Researcher: The target is the uncharacterized protein YtiA from Escherichia coli.

Target sequence: MKEFLFLFHSTVGVIQTRKALQAAGMTFRVSDIPRDLRGGCGLCIWLTCPPGEEIQWVIPGLTESIYCQQDGVWRCIAHYGVSPR

Starting minibinder sequence: NLKLKEIKLKYEGEPAYLILMSDGNVYFIYDGKVTGLYYSKERREEFKEKLKKLLRDFFGNEEYADDLAELVADMVNEFLEEVASQ

In silico complex, binder last:
């Protein structure tokens, strides 16, 4: 089990992802974004799951990025743009 | 001493902010206006109904407003319990 931090392009992403996680009985919590990682819509989701399972909760167009934290260091493990370049 | 937590909400236009105070007061800041709300466990439903009306203007969608009001009420309750535990 590992903890993943989800950031979103808008508050809608937080709402919809929370709904999906809650319906699936996943372990998660919603909080304001950590100050040293400011970005997105100001709210984030902390998901606890086996590594590799976190990507199934990405919602195209809404999920901005996924981070994991180890010893106070943030690692971006996925990033999704709003618009393709 | 009063403690506070700021929550930024972002949708399609200008952001809105919620300021959670450790005395149970909550301030919704949007479109140049500040609206005061009050949360306690006993008045949770009243708080949610007032907040939903404000969020309808922000989202233009009742479903998102309802869902976020529930989430915010949970976050306020958690914040107040955290502060009370000292």
């Amino acid at each position: 089990m590992k903890e993943f931090l989800f950031l979103f392009h808008s508050t809608v992403g937080v709402i919809q992802t929370r709904k999906a996680l809650q319906a699936a009985g996943m372990t998660f919590r919603v909080s304001d974004i950590p100050r040293d990682l400011r970005g997105g819509c100001g709210l984030c989701i902390w998901l606890t799951c086996p590594p590799g399972e976190e990507i199934q909760w990405v919602i195209p167009g809404l999920t901005e990025s996924i981070y994991c934290q180890q010893d106070g260091v943030w690692r971006c493990i996925a990033h999704y743009g709003v618009s393709p370049r | 001493n009063l403690k506070l937590k700021e929550i930024k909400l972002k949708y399609e236009g200008e952001p809105a902010y919620l300021i959670l105070m450790s005395d149970g007061n909550v301030y919704f800041i949007y479109d140049g206006k500040v609206t005061g709300l009050y949360y306690s466990k006993e008045r949770r439903e009243e708080f949610k109904e007032k907040l939903k009306k404000l969020l309808r203007d922000f989202f233009g969608n009742e479903e998102y407003a309802d869902d976020l009001a529930e989430l915010v009420a949970d976050m306020v309750n958690e914040f107040l319990e955290e502060v009370a535990s000292q």

Modeller: All structures and effects on binding here are computed predictions, not measurements.

Researcher: What does L9S/Y64E/L71Y do to the starting binder?

Modeller: Predicted affinity is far lower, so the start remains the best design so far. Originally, L9 in the binder's first strand grazes the target, while in its second helix Y64 lies against target V12 and I15 and hydrogen-bonds to Q16, and L71 meets target R18 and V30. The variant cannot be placed reliably, so its contacts are unknown, and this design alone cannot single out a culprit.

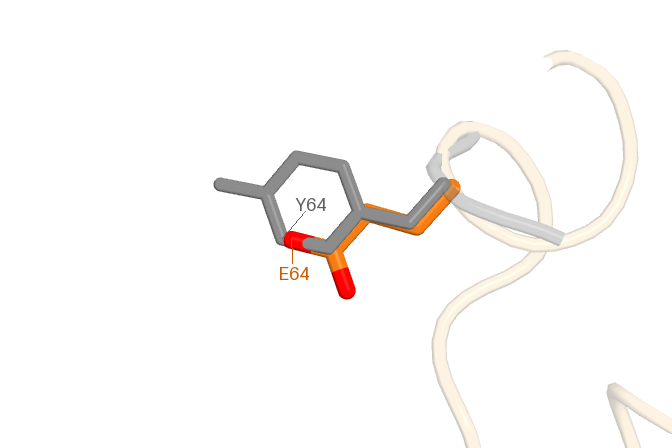
Y64E, with the old binder laid onto the new pose and no target residue drawn; close-ups show old side chains in gray, new ones in orange and target residues in blue. Here and below, any dashes link polar atoms that lie close in one sampled model; the discussion ignores those that don't recur across predictions.

Researcher: What about K8T, in the first strand?

Modeller: The modelled interface improves, and K8T is carried forward. Lysine only brushes target C41, G42 and L43, whereas threonine rests against C41. Binder K10 gains a hydrogen bond to the backbone of that cysteine, though some helix contacts disappear, including the salt bridge from E63 to target K19. Threonine's preference for strands may help seat this edge.

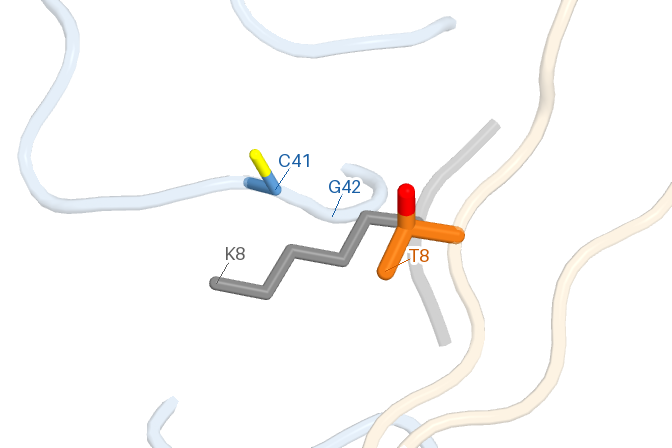
K8T beside target C41 and G42.

Researcher: How does Y11H/D67W/E70W compare with that?

Modeller: Predicted affinity is lower, so none of these is kept. Histidine loses most of binder Y11's contact with target V12. W67 spreads over target I15, R18 and V30 but gives up aspartate's salt bridge to K19, and W70 finds no lasting partner. Losing the charge pair may matter, but the three effects cannot be separated.

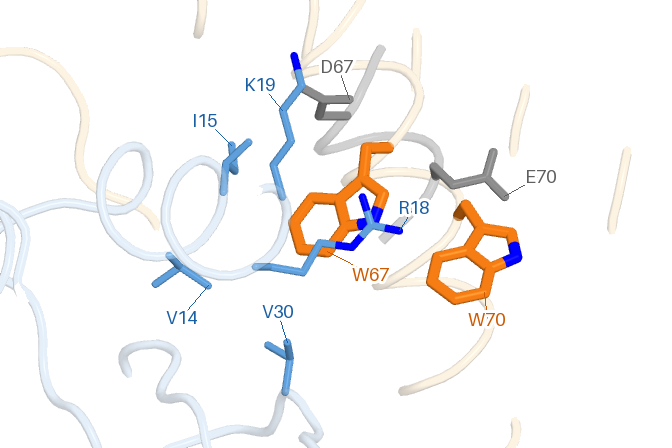
D67W/E70W with target V14, I15, R18, K19 and V30.

Researcher: And L68A, in the second helix?

Modeller: Predicted affinity is higher, making K8T/L68A the best design so far. Leucine sits against target T11 and I15, while alanine hardly reaches I15. However, binder F59 regains contact with target T11, and binder E63 recovers its salt bridge to target K19. A smaller side chain may let the surrounding residues settle better onto the target helix.

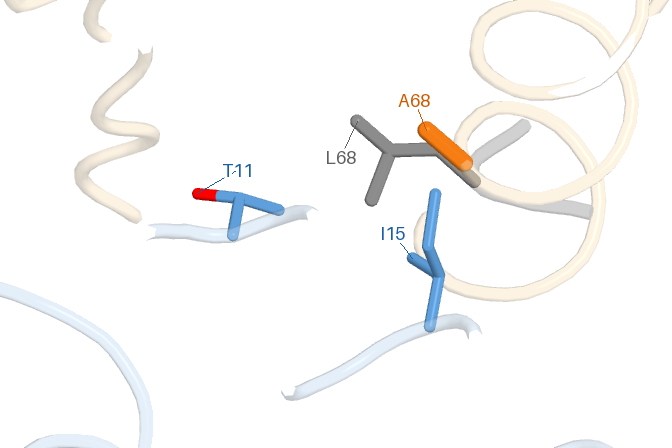
L68A facing target T11 and I15.

Researcher: What happens with T8Y?

Modeller: The modelled interface deteriorates sharply, and threonine stays. Its close contact with target C41 gives way to a glancing one with T11 and C41, and the binder shifts. Binder Y11 and E12 pick up target R85, but I7 leaves target L43, F59 leaves target T11, and the E63 salt bridge breaks. The rigid aromatic ring probably does not fit the earlier arrangement.

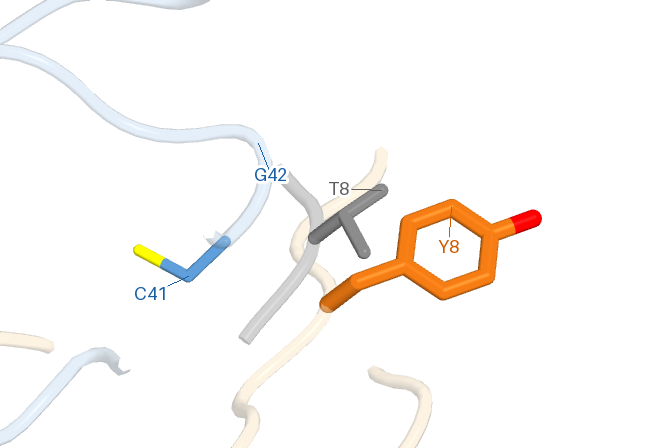
T8Y near target C41 and G42.

Researcher: How does Y64T fare?

Modeller: Predicted affinity is about the same, so Y64 is retained. Tyrosine covers target V12 and I15, which the shorter threonine only skims. Elsewhere, binder E12 forms a salt bridge with target R85, and binder D67 leans against target K19. These gains may compensate, or the ring may contribute little.

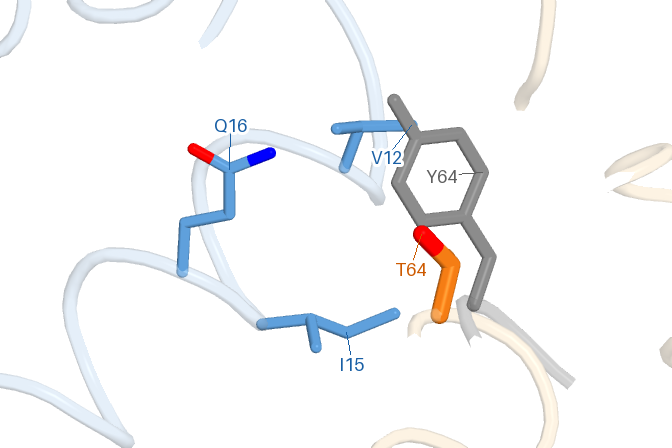
Y64T with target V12, I15 and Q16.

Researcher: What of T8K/F28Y/D66E?

Modeller: The modelled interface is neither clearly better nor worse, and the best design so far stands. Lysine trades threonine's fit against target C41 for light touches on T11, C41 and L43. Binder positions 28, in the third strand, and 66, in the second helix, have no consistent target contact before or after. Threonine's earlier advantage may therefore depend on the rest of the sequence.

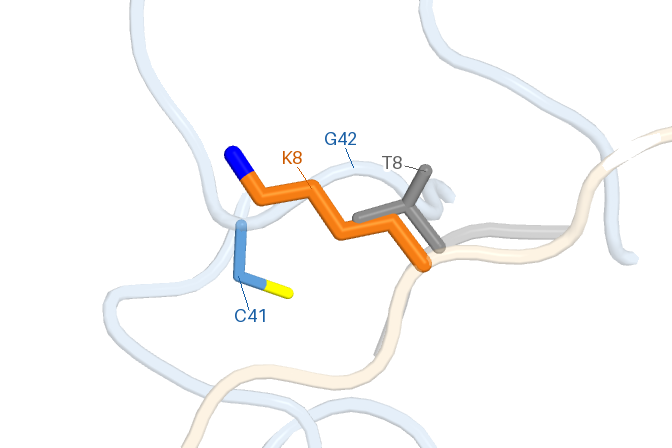
T8K beside target C41 and G42.

Researcher: And Y11V, in the first strand?

Modeller: There is little change in predicted affinity, and the mutation is not kept. Binder Y11 rests on target V12, while valine only grazes S10 and V12. Binder Y64 gains contact with target Q16 as D67 loses contact with target I15. The ring at position 11 appears dispensable.

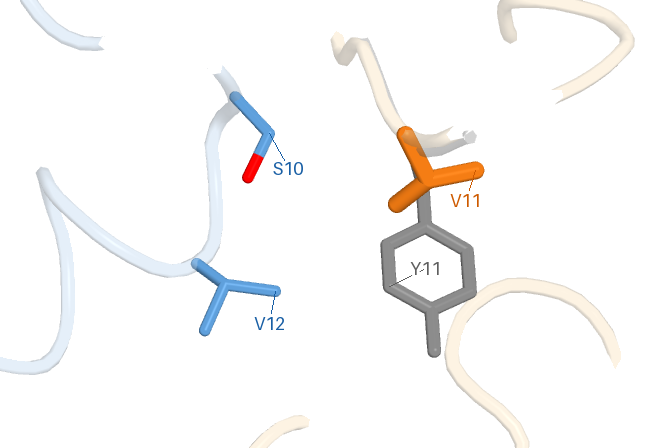
Y11V near target S10 and V12.

Researcher: What does F59M do in the first helix?

Modeller: It leaves predicted affinity roughly level, so F59 stays. Phenylalanine presses against target T11 and V12, whereas methionine lightly touches those two and I15. A salt bridge appears between binder E78 and target R29, and D67 packs against target K19, possibly offsetting the looser hydrophobic fit.

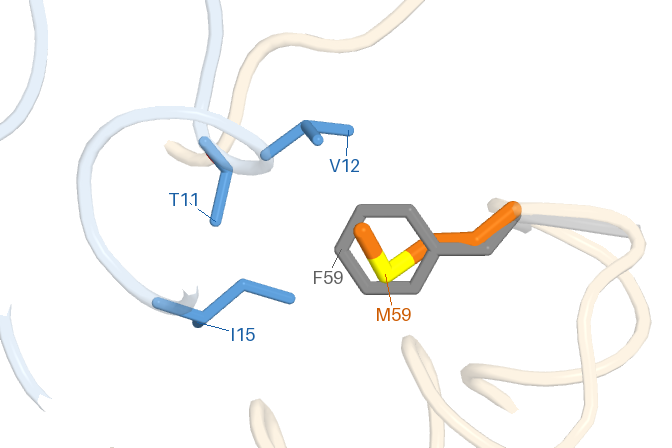
F59M with target T11, V12 and I15.

Researcher: How about A68I?

Modeller: Predicted affinity is much lower, and alanine is retained. Isoleucine packs against target T11 and I15, where alanine scarcely reaches I15, and further contacts appear elsewhere, so the contacts alone do not explain the loss. Since alanine outperforms both leucine and isoleucine, I infer that there is little room here. Isoleucine also branches next to the backbone, which could be awkward in a tightly packed helix.

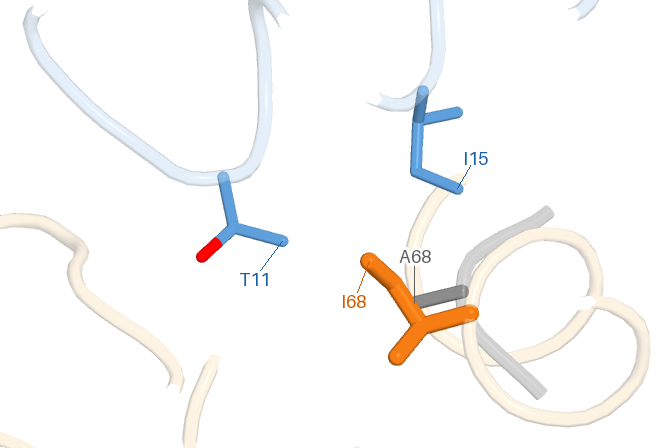
A68I facing target T11 and I15.

Researcher: What is the result for Y11G?

Modeller: The modelled interface holds about steady, and the best design so far is unchanged. Glycine gives up tyrosine's contact with target V12 and just brushes S10, while binder Y64 gains contact with target Q16 and D67 trades packing against target I15 for K19. Together with the valine variant, this suggests that the side chain at binder position 11 adds little.

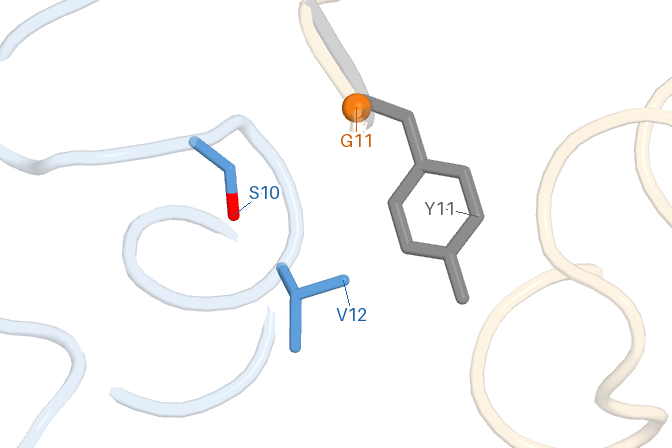
Y11G near target S10 and V12.

Researcher: And I7V/T8K/L71I?

Modeller: The modelled interface deteriorates, so the set is dropped. V7 keeps isoleucine's contact with target L43, and I71 adds target I15 to leucine's partners, R18 and V30. K8 loosens the contact with target C41. That is the visible loss, but it is not enough to blame lysine alone.

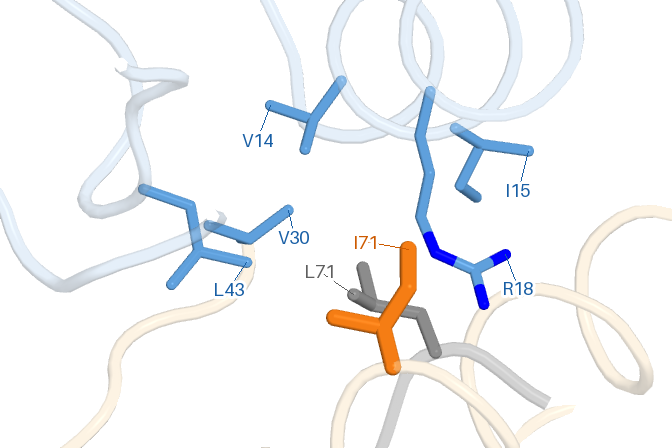
L71I among target V14, I15, R18, V30 and L43.

Researcher: What does I7V do by itself?

Modeller: Predicted affinity hardly moves, and I7 stays. Both side chains lie against L43, on a target strand. Both are branched, hydrophobic and well suited to strands, which probably explains why the shorter one serves about as well.

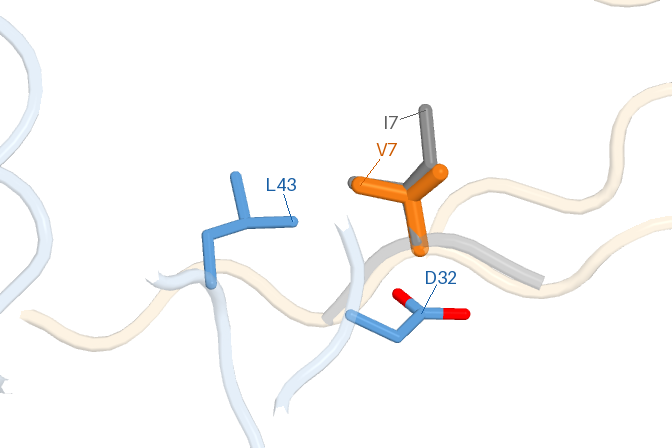
I7V with target D32 and L43.

Researcher: And L71Y by itself?

Modeller: Predicted affinity is far lower, and the mutation is rejected. Leucine fits against target R18 and V30, but tyrosine leaves no dependable binding arrangement from which to read contacts. A large ring with a polar tip may not fit this spot. This mutation could be enough to account for the result of L9S/Y64E/L71Y, though that does not clear the other two.

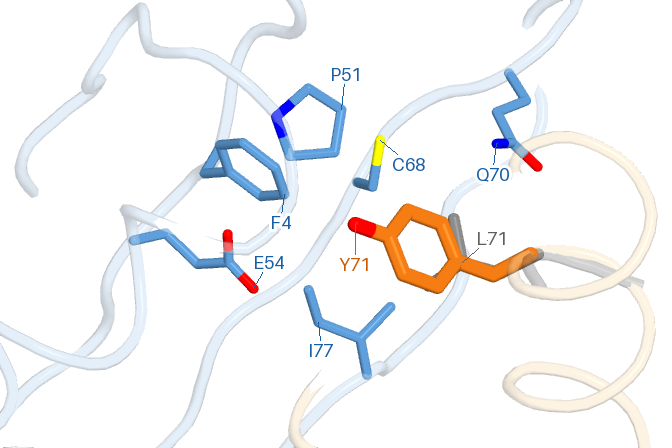
L71Y, with the old binder laid onto the new pose, near target F4, P51, E54, C68, Q70 and I77.

Researcher: How does E6V/I7V/T8K come out?

Modeller: It is about even in predicted affinity and is not carried forward. Binder position 6 only grazes target D32 as either residue, V7 keeps the contact with target L43, and K8 rests on target G42 where threonine rests on C41. Binder E12 gains a salt bridge to target R85 while E63 loses its bridge to target K19, so the changes may balance.

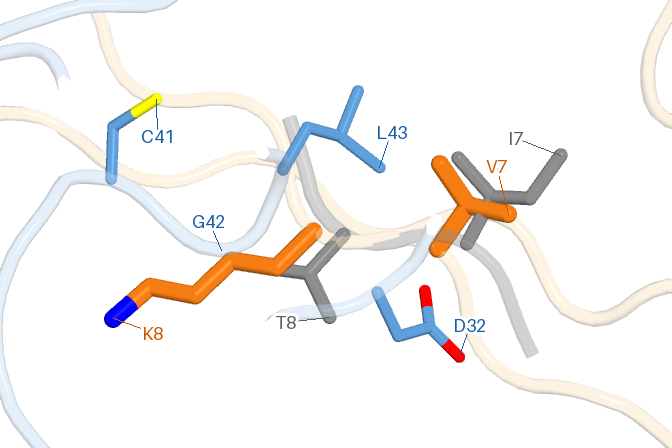
I7V/T8K with target D32, C41, G42 and L43.

Researcher: What about L71I alone?

Modeller: The modelled interface is about as good as before, so the best design so far stands. Isoleucine keeps leucine's contacts with target R18 and V30 and adds I15. A similarly sized aliphatic side chain seems to suit this spot. Since I7V is also neutral alone, the loss with I7V/T8K/L71I may come from lysine or from the combination.

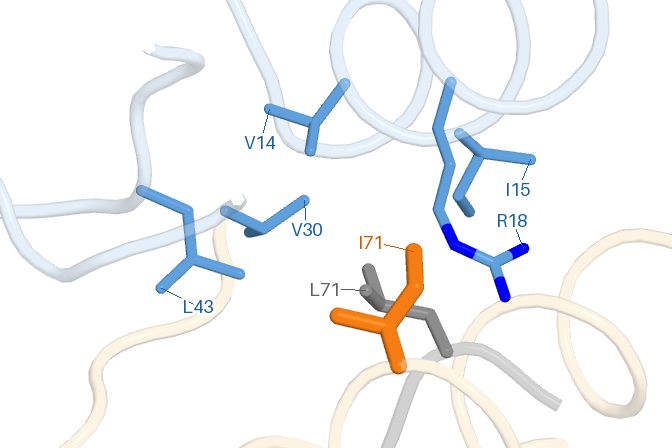
L71I with target V14, I15, R18, V30 and L43.

Researcher: What happens with E6H/K10N/F59L?

Modeller: Predicted affinity is lower, and these are set aside. H6 brushes target D32 much as glutamate does. N10 preserves the backbone hydrogen bonds to target T11 but loses lysine's packing against C41. L59 has no lasting target contact, whereas phenylalanine meets target T11 and V12. Either loss of packing could contribute, but neither is isolated.

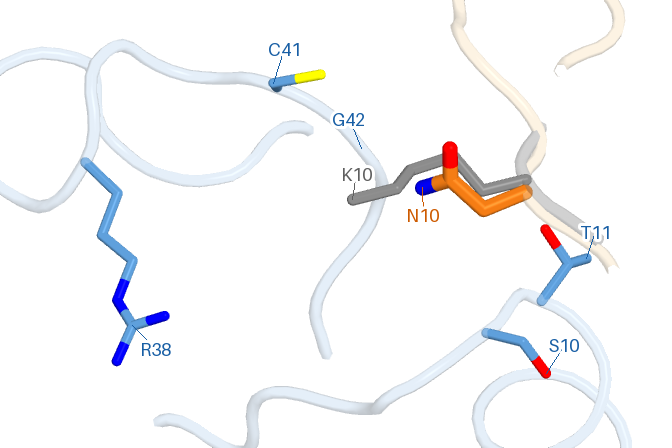
K10N near target S10, T11, R38, C41 and G42.

Researcher: And E6V/L71I/M75L?

Modeller: The modelled interface improves, and all three join the best design so far. V6 loses glutamate's faint contact with target D32. I71 sits against target I15 and R18 in place of R18 and V30, and L75 keeps methionine's contact with target L43 but not V30. These contacts do not explain the gain. L71I is neutral alone and E6V appears in a neutral set, so M75L or the combination may be responsible, but no variant separates them.

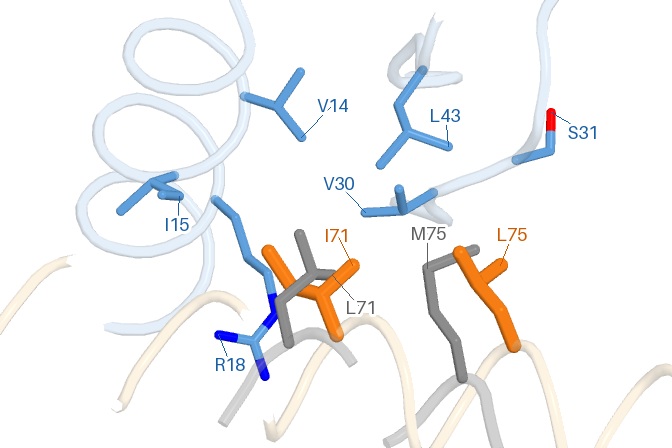
L71I/M75L with target V14, I15, R18, V30, S31 and L43.

Researcher: How does I7V/T8K/S40T compare with that design?

Modeller: Predicted affinity is essentially unchanged, and the mutations are not kept. V7 still meets target L43, and binder position 40, in a loop, has no regular target partner either way. K8 keeps threonine's packing against target C41 and adds a hydrogen bond between their backbones. Binder V6 and K10 also gain contacts, but I71 loses target I15 and L75 loses target L43. Gains along the strand may be cancelled by losses along the helix.

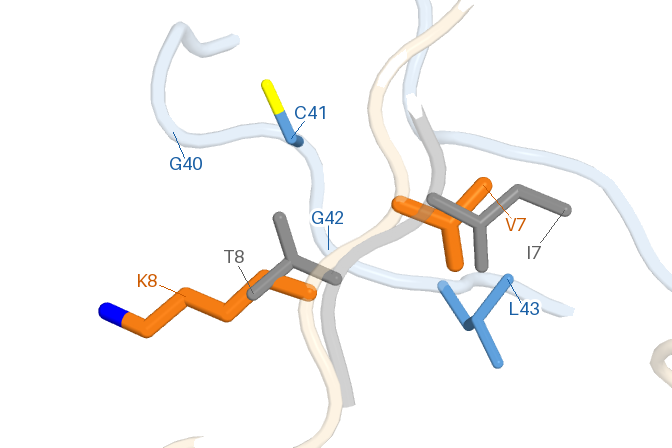
I7V/T8K beside target G40, C41, G42 and L43.

Researcher: Which design is best overall?

Modeller: The one carrying E6V/K8T/L68A/L71I/M75L. Its predicted affinity is far higher than that of the start, and its interface is modelled with confidence.

Final sequence: NLKLKVITLKYEGEPAYLILMSDGNVYFIYDGKVTGLYYSKERREEFKEKLKKLLRDFFGNEEYADDAAEIVADLVNEFLEEVASQ

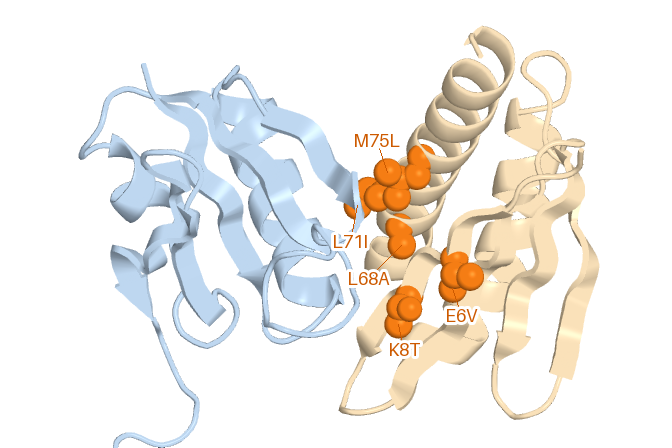
The whole final complex, with the target in pale blue, the binder in pale orange and side chains that differ from the start as orange spheres.

Researcher: What does this target want from a binder?

Modeller: The predictions favor a strand that combines backbone hydrogen bonds with compact packing. Binder K10 bonds through its backbone to target T11, K5 pairs with target D32, and isoleucine or valine at position 7 meets target L43. Threonine at position 8 suits target C41, although lysine does about as well in several combinations.

On the binder's helices, they favor a small residue at 68 and medium aliphatic side chains at 71 and 75, against target I15, R18 and L43. Acidic E63 and D67 pair with target K19. Binder Y11, F59 and Y64 cover target T11, V12 and I15, but each ring can be replaced individually at little predicted cost.

The clearest things to avoid are tyrosine at binder position 8 or 71 and a larger side chain, especially isoleucine, at 68. Against this target, more contact need not mean higher predicted affinity, and leaving room beside target T11 and I15 appears to matter more than filling it.